User: How does a nanobody grip a surface where hydrophobic side chains lie among both acids and bases? That is the problem on this bacterial WYL domain-containing protein, at a site spanning helix and strands.

Target: MPFDEKLKFLQQAIEGKKKLEIVYLKTSDEKSKRVIEPFYLGELDYQGKNFFGLEAYCFKRKEMRHFRVDRILEMKEVQ

Starting nanobody: QVQLQESGGGSVQAGGSLTLSCAASGYSIKYRVMGWFRQAPGKENEGVAAITALLDRTTYADSVKGRFTISRDNAKDTVYLRMNSLKPEDTAIYYCASGSIGRRPFGGFKYWGQGTQVTVSS

Predicted complex (target, then binder):
Amino acid sequence: MPFDEKLKFLQQAIEGKKKLEIVYLKTSDEKSKRVIEPFYLGELDYQGKNFFGLEAYCFKRKEMRHFRVDRILEMKEVQ
Amino acid sequence: QVQLQESGGGSVQAGGSLTLSCAASGYSIKYRVMGWFRQAPGKENEGVAAITALLDRTTYADSVKGRFTISRDNAKDTVYLRMNSLKPEDTAIYYCASGSIGRRPFGGFKYWGQGTQVTVSS
């Protein structure tokens, strides 16, 4: 999925208060499937580094997490 | 270094029109929510209009709906506020701002301009 199409999909999910199932590529290069609720999409600062990313509640970890958009391999709406 | 520079403010009689411009430098506005805020004397800063990235969804304060139009030109990194049918209560300092996509249309704005004065006389 092209970067701009990912952003449009994520924007629609934020606006619609949707939950997404994503396939995420972890820093270990291991794929992980999880359900998230996205809240914020844009420039994020983590440990002194800026990146363009997604802030979302992760139902697997039961906490708010930051996700790099370029590591989101697949997305689909759930519910 | 992100900088937002407003222009186009001034004095106008009630019923008149003005168009504000906001030029961004130091980054592209293509992936950013852009917005206009205003602060009248003795009042809190209020959101006036916002436009999202990519899908270009717009949000307006109720007090300006039908009179004001926000638009963007990503090629020029510029956002506009066309203000028609101006009223004395529109008198304020108008601020351009840049933010990210979120659930609150006027929340999450990180970068701000210095403001431009709009004065509407009766």

Model: It has to cover nonpolar surface while finding partners for the polar groups it takes out of water. Every structure and outcome here comes from computation, not from measurement. Numbering runs sequentially along each chain rather than by an antibody scheme. Each design makes a mutation in the incumbent, the best binder so far, and is compared with it.

User: Does T58->E, in CDR2, enhance binding to the target?

Model: No, predicted binding is essentially unaltered. Neither threonine nor glutamate keeps up a contact with the target, so the new charge seems to have nothing to act on. The mutation is not kept.

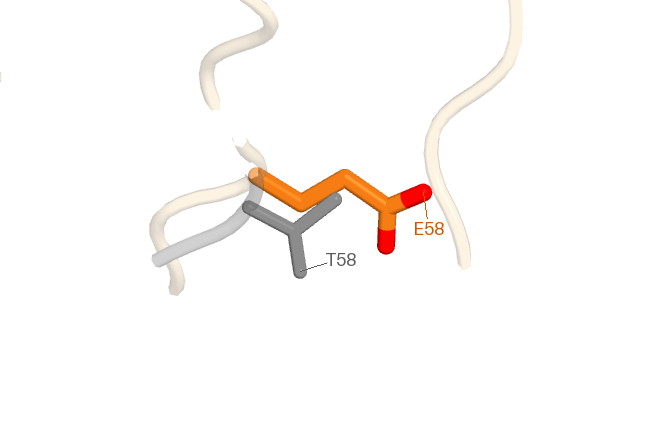
T58->E has no target residue near enough to draw; close-ups show the old side chain in gray, the new in orange and target residues in blue. Throughout, dashed lines are the polar contacts of just the one model drawn; some don't hold up in repeat predictions, and the text doesn't count them.

User: What does R103->K, in CDR3, do to binding?

Model: It weakens predicted binding. The arginine lies against the target's I14, K17, E37 and F39, forms a salt bridge with E37 and hydrogen-bonds to the P38 backbone. Lysine keeps the charge, but this design cannot be placed reliably, so its contacts are unknown. Charge alone appears insufficient.

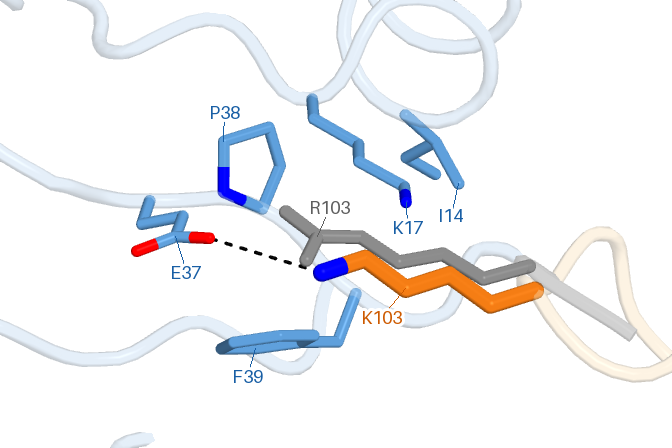
R103->K with target residues I14, K17, E37, P38 and F39.

User: Does G108->D, also in CDR3, reduce affinity?

Model: No, predicted affinity seems steady. Glycine has no lasting contact, while aspartate rests against the target's Y40. The added contact brings no evident benefit, and the incumbent stays.

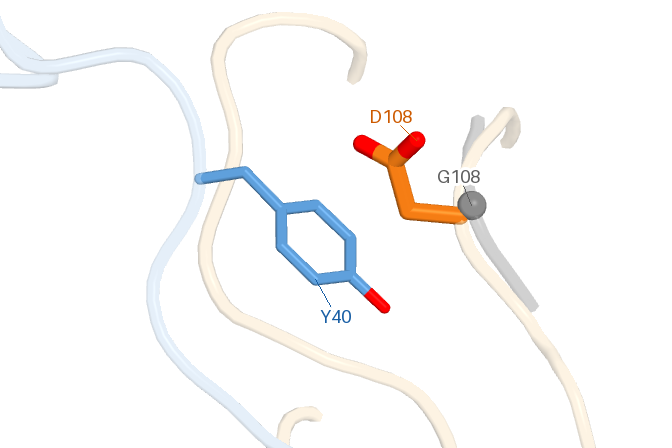
G108->D with target residue Y40.

User: Does L55->F, in CDR2, help or hurt?

Model: It is predicted to hurt. Both side chains sit against K8, Q11 and Q12 on the target's helix, and the binder's A53 even gains a backbone hydrogen bond to Q11. The contacts don't explain the loss, though a rigid ring may fit this surface less well than leucine.

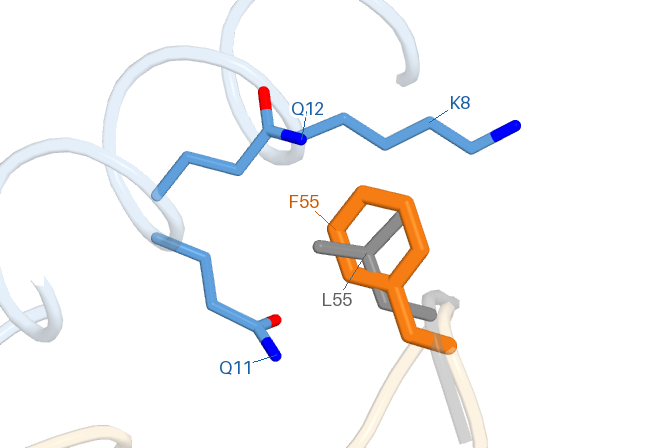
L55->F with target residues K8, Q11 and Q12.

User: Summarise the binding consequence of R103->L.

Model: Reduced binding is predicted. No trustworthy arrangement of the complex emerges, but leucine is chemically unable to reproduce arginine's salt bridge to target E37 or its hydrogen bond to P38. Hydrophobic bulk seems a poor substitute.

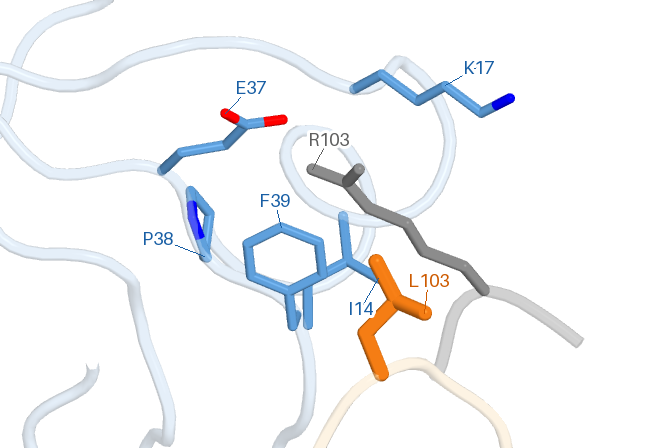
R103->L, overlaid on the earlier design's pose, with target residues I14, K17, E37, P38 and F39.

User: True or false: compared with the incumbent, R103->S changes binding very little.

Model: False; modelled binding deteriorates. Serine holds none of arginine's contacts, probably because it is too short. The backbone hydrogen bond with target L41 also shifts from binder I101 to G102, and target F52 meets I101 instead of the binder's Y31. Target Q11 trades its hydrogen bond with binder T52 for one with the A53 backbone. One mutation thus alters contacts in all three loops.

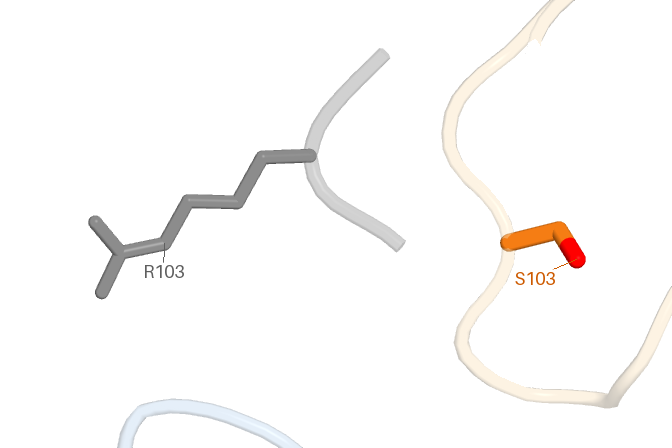
R103->S, with the old binder overlaid on the new pose and no target residue near enough to draw.

User: Does Y31->N, in CDR1, enhance binding?

Model: No, it greatly reduces predicted binding. The tyrosine nestles against the target's F3, D4, L7 and F52 and hydrogen-bonds to D4. The asparagine design has no dependable placement. A small amide can still make hydrogen bonds, but presumably cannot cover this hydrophobic patch as a ring does.

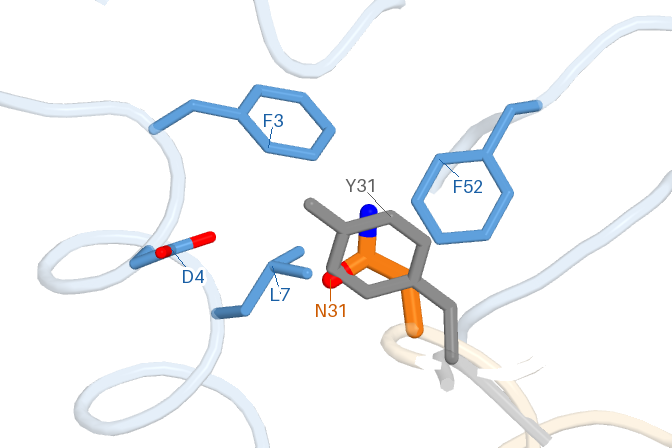
Y31->N with target residues F3, D4, L7 and F52.

User: What does S100->R, in CDR3, do to binding?

Model: It strengthens predicted binding greatly. Serine only grazes the target's L41, G42 and E43, whereas arginine lies against Y40 and forms a salt bridge with E55. Its length and flat, charged tip plausibly suit an aromatic ring with an acid nearby. This design becomes the incumbent.

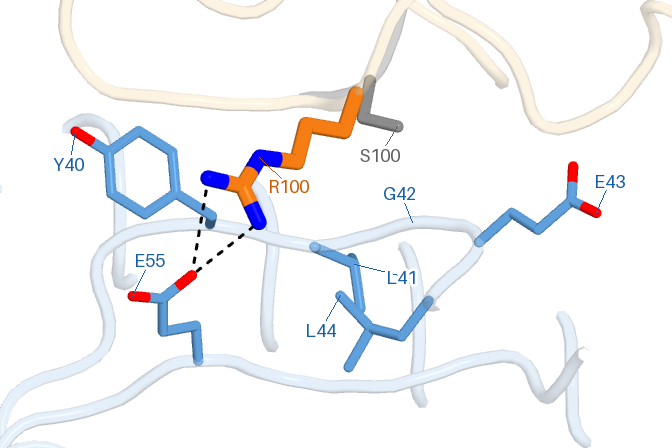
S100->R with target residues Y40, L41, G42, E43, L44 and E55.

User: Does G102->H, further along that loop, reduce affinity?

Model: Yes, computed affinity seems to fall sharply. Glycine lightly brushes the target's I14, F39 and Y40. Histidine settles against Y40, while binder L54 gains contact with target D4, and binder I101 with target I14. These gains don't explain the drop, and they show that more contact need not mean a better design.

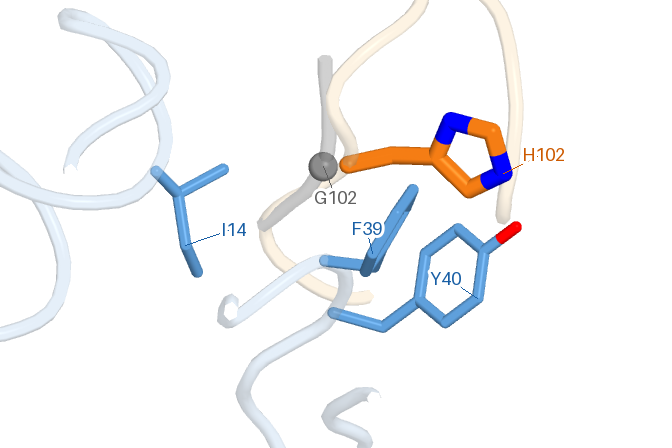
G102->H with target residues I14, F39 and Y40.

User: Does R57->F, in CDR2, help or hurt?

Model: It hurts predicted binding. Arginine both leans on the target's E15 and forms a salt bridge with it. Phenylalanine still touches E15 but cannot pair with its charge, which likely accounts for the loss.

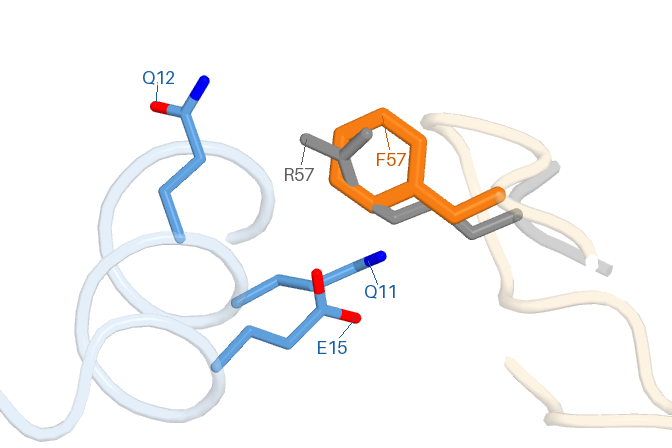
R57->F with target residues Q11, Q12 and E15.

User: Sum up what Y27->N, in CDR1, means for binding.

Model: Expected binding is about the same. This tyrosine has no persistent target contact, and asparagine merely skims the target's E43. The position seems peripheral, and the mutation is not carried forward.

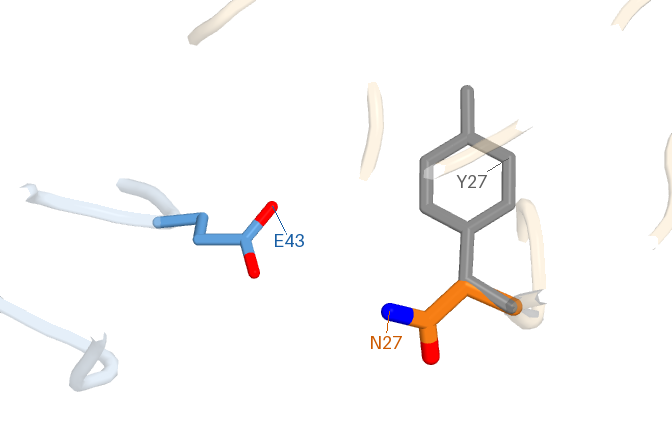
Y27->N with target residue E43.

User: True or false: K30->F, in the same loop, changes binding very little.

Model: False; predicted binding deteriorates. Lysine forms a salt bridge with the target's D4, which phenylalanine hardly reaches. As at binder position 57, exchanging a charge pair for a neutral ring seems costly.

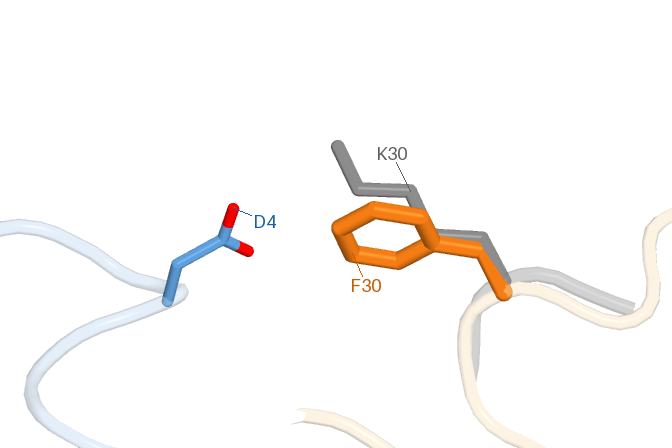
K30->F with target residue D4.

User: Does G102->E enhance binding?

Model: Yes, it enhances predicted binding, and this design, which retains R100, becomes the incumbent. Glutamate rests on the target's Y40, which glycine only brushed. Elsewhere, binder I101 meets target I14, and binder K110 and Y111 gain hydrogen bonds to target N50 and E43, respectively. In exchange, R100 loses its salt bridge to target E55, and R103 its hydrogen bond to target P38.

Histidine here also brings the Y40 and I14 contacts yet fares far worse, so those alone cannot explain the gain. The new hydrogen bonds may matter, as may a negative charge between the binder's R100 and R103.

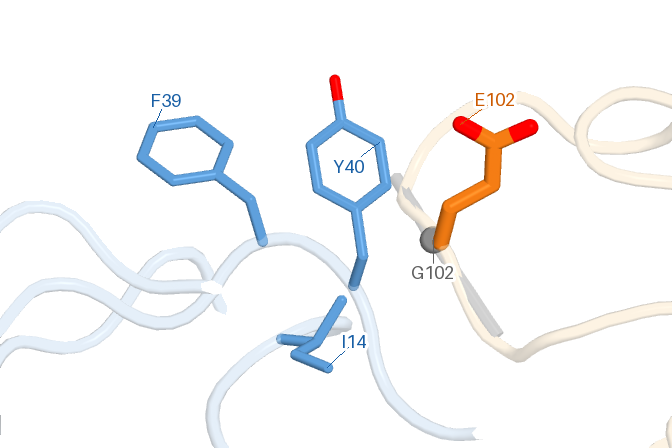
G102->E with target residues I14, F39 and Y40.

User: What does R103->K do to binding in this new incumbent?

Model: It weakens modelled binding severely. Arginine lies against the target's K17 and F39 and pairs with E37. Lysine keeps only K17, placing like charges close together. Binder I101 also loses target I14, and binder Y111 loses target E43, although R100 regains its salt bridge to E55. Arginine's broad, delocalised charge may be better able to engage E37 with K17 so near.

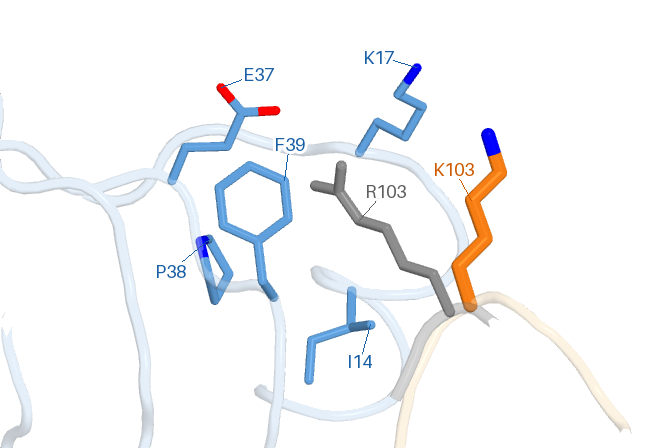
R103->K with target residues I14, K17, E37, P38 and F39.

User: Does R103->Y reduce affinity?

Model: Yes, predicted affinity seems to drop steeply. The modelled placement is too uncertain to read contacts from. A ring might in principle suit the target's F39, but tyrosine cannot replace the salt bridge with E37.

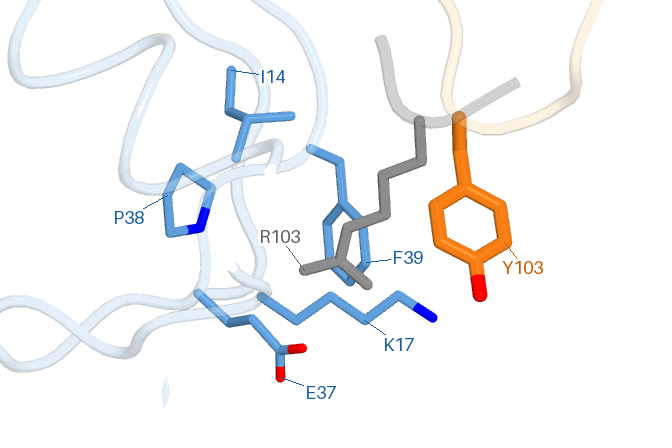
R103->Y with target residues I14, K17, E37, P38 and F39.

User: Does R57->G help or hurt?

Model: It is expected to hurt. Glycine gives up both the contact and the salt bridge with target E15. New hydrogen bonds, from the binder's A53 backbone to target Q11 and from R103 to the target's I14 backbone, apparently don't compensate. Together with the phenylalanine design, this suggests that position 57 needs its charge pair.

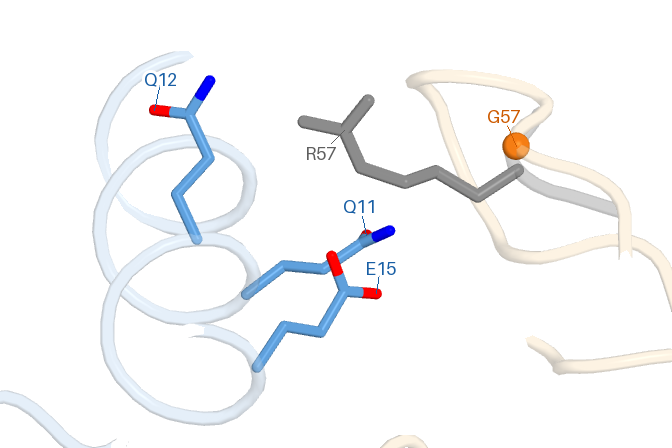
R57->G with target residues Q11, Q12 and E15.

User: Summarise the binding consequence of R100->H.

Model: Predicted binding is greatly reduced. In the incumbent, arginine lies along the target's Y40 and L44. Histidine keeps Y40 and adds a hydrogen bond to it, but loses L44. The binder's K110 and Y111 also lose their hydrogen bonds, while its R32 and R103 gain contacts. The incumbent already lacks the salt bridge to target E55, so arginine's advantage may lie in its reach and its support for the rest of CDR3.

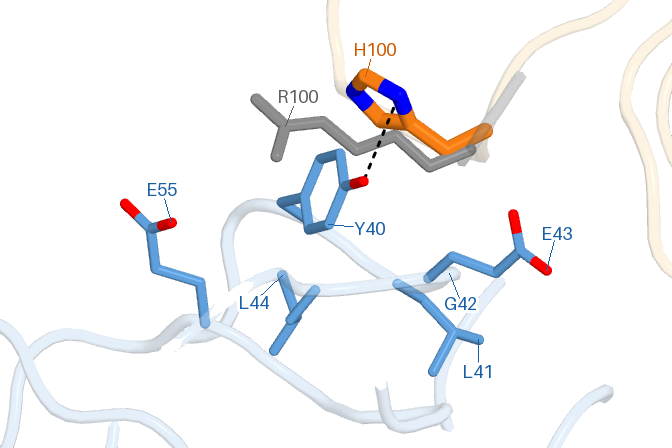
R100->H with target residues Y40, L41, G42, E43, L44 and E55.

User: Which design is best overall, and what does this target want from a binder?

Model: The best carries S100->R and G102->E. It is predicted to bind far better than the starting nanobody, and its interface is modelled with confidence.

Final nanobody: QVQLQESGGGSVQAGGSLTLSCAASGYSIKYRVMGWFRQAPGKENEGVAAITALLDRTTYADSVKGRFTISRDNAKDTVYLRMNSLKPEDTAIYYCASGRIERRPFGGFKYWGQGTQVTVSS

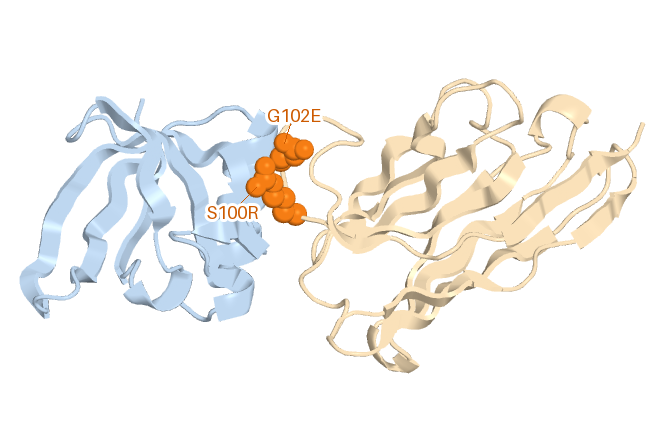
The final complex, with the target in pale blue, the binder in pale orange and side chains that differ from the start as orange spheres.

Along the target's helix, the predictions favor positive side chains facing the acids: binder K30 at D4, and binder R57 at E15. Between them, they favor tyrosine at binder position 31, covering the target's F3, L7 and F52, and leucine over phenylalanine at 55. Binder T52 and L54 also contact the helix, and I101 pairs backbone to backbone with target L41, but no mutation tests those positions.

Along the strands, they favor arginine at binder position 100, against the target's Y40 and L44, and glutamate at 102, also against Y40. At 103 they favor arginine, which pairs with target E37 and outperforms lysine, leucine, serine and tyrosine. Hydrogen bonds from binder K110 and Y111 extend this side of the interface.

The predictions argue against removing the charges at 30 and 57, replacing R103, shrinking Y31 to asparagine, or putting histidine at 100 or 102. The mutations tried at binder positions 27, 58 and 108 make little predicted difference.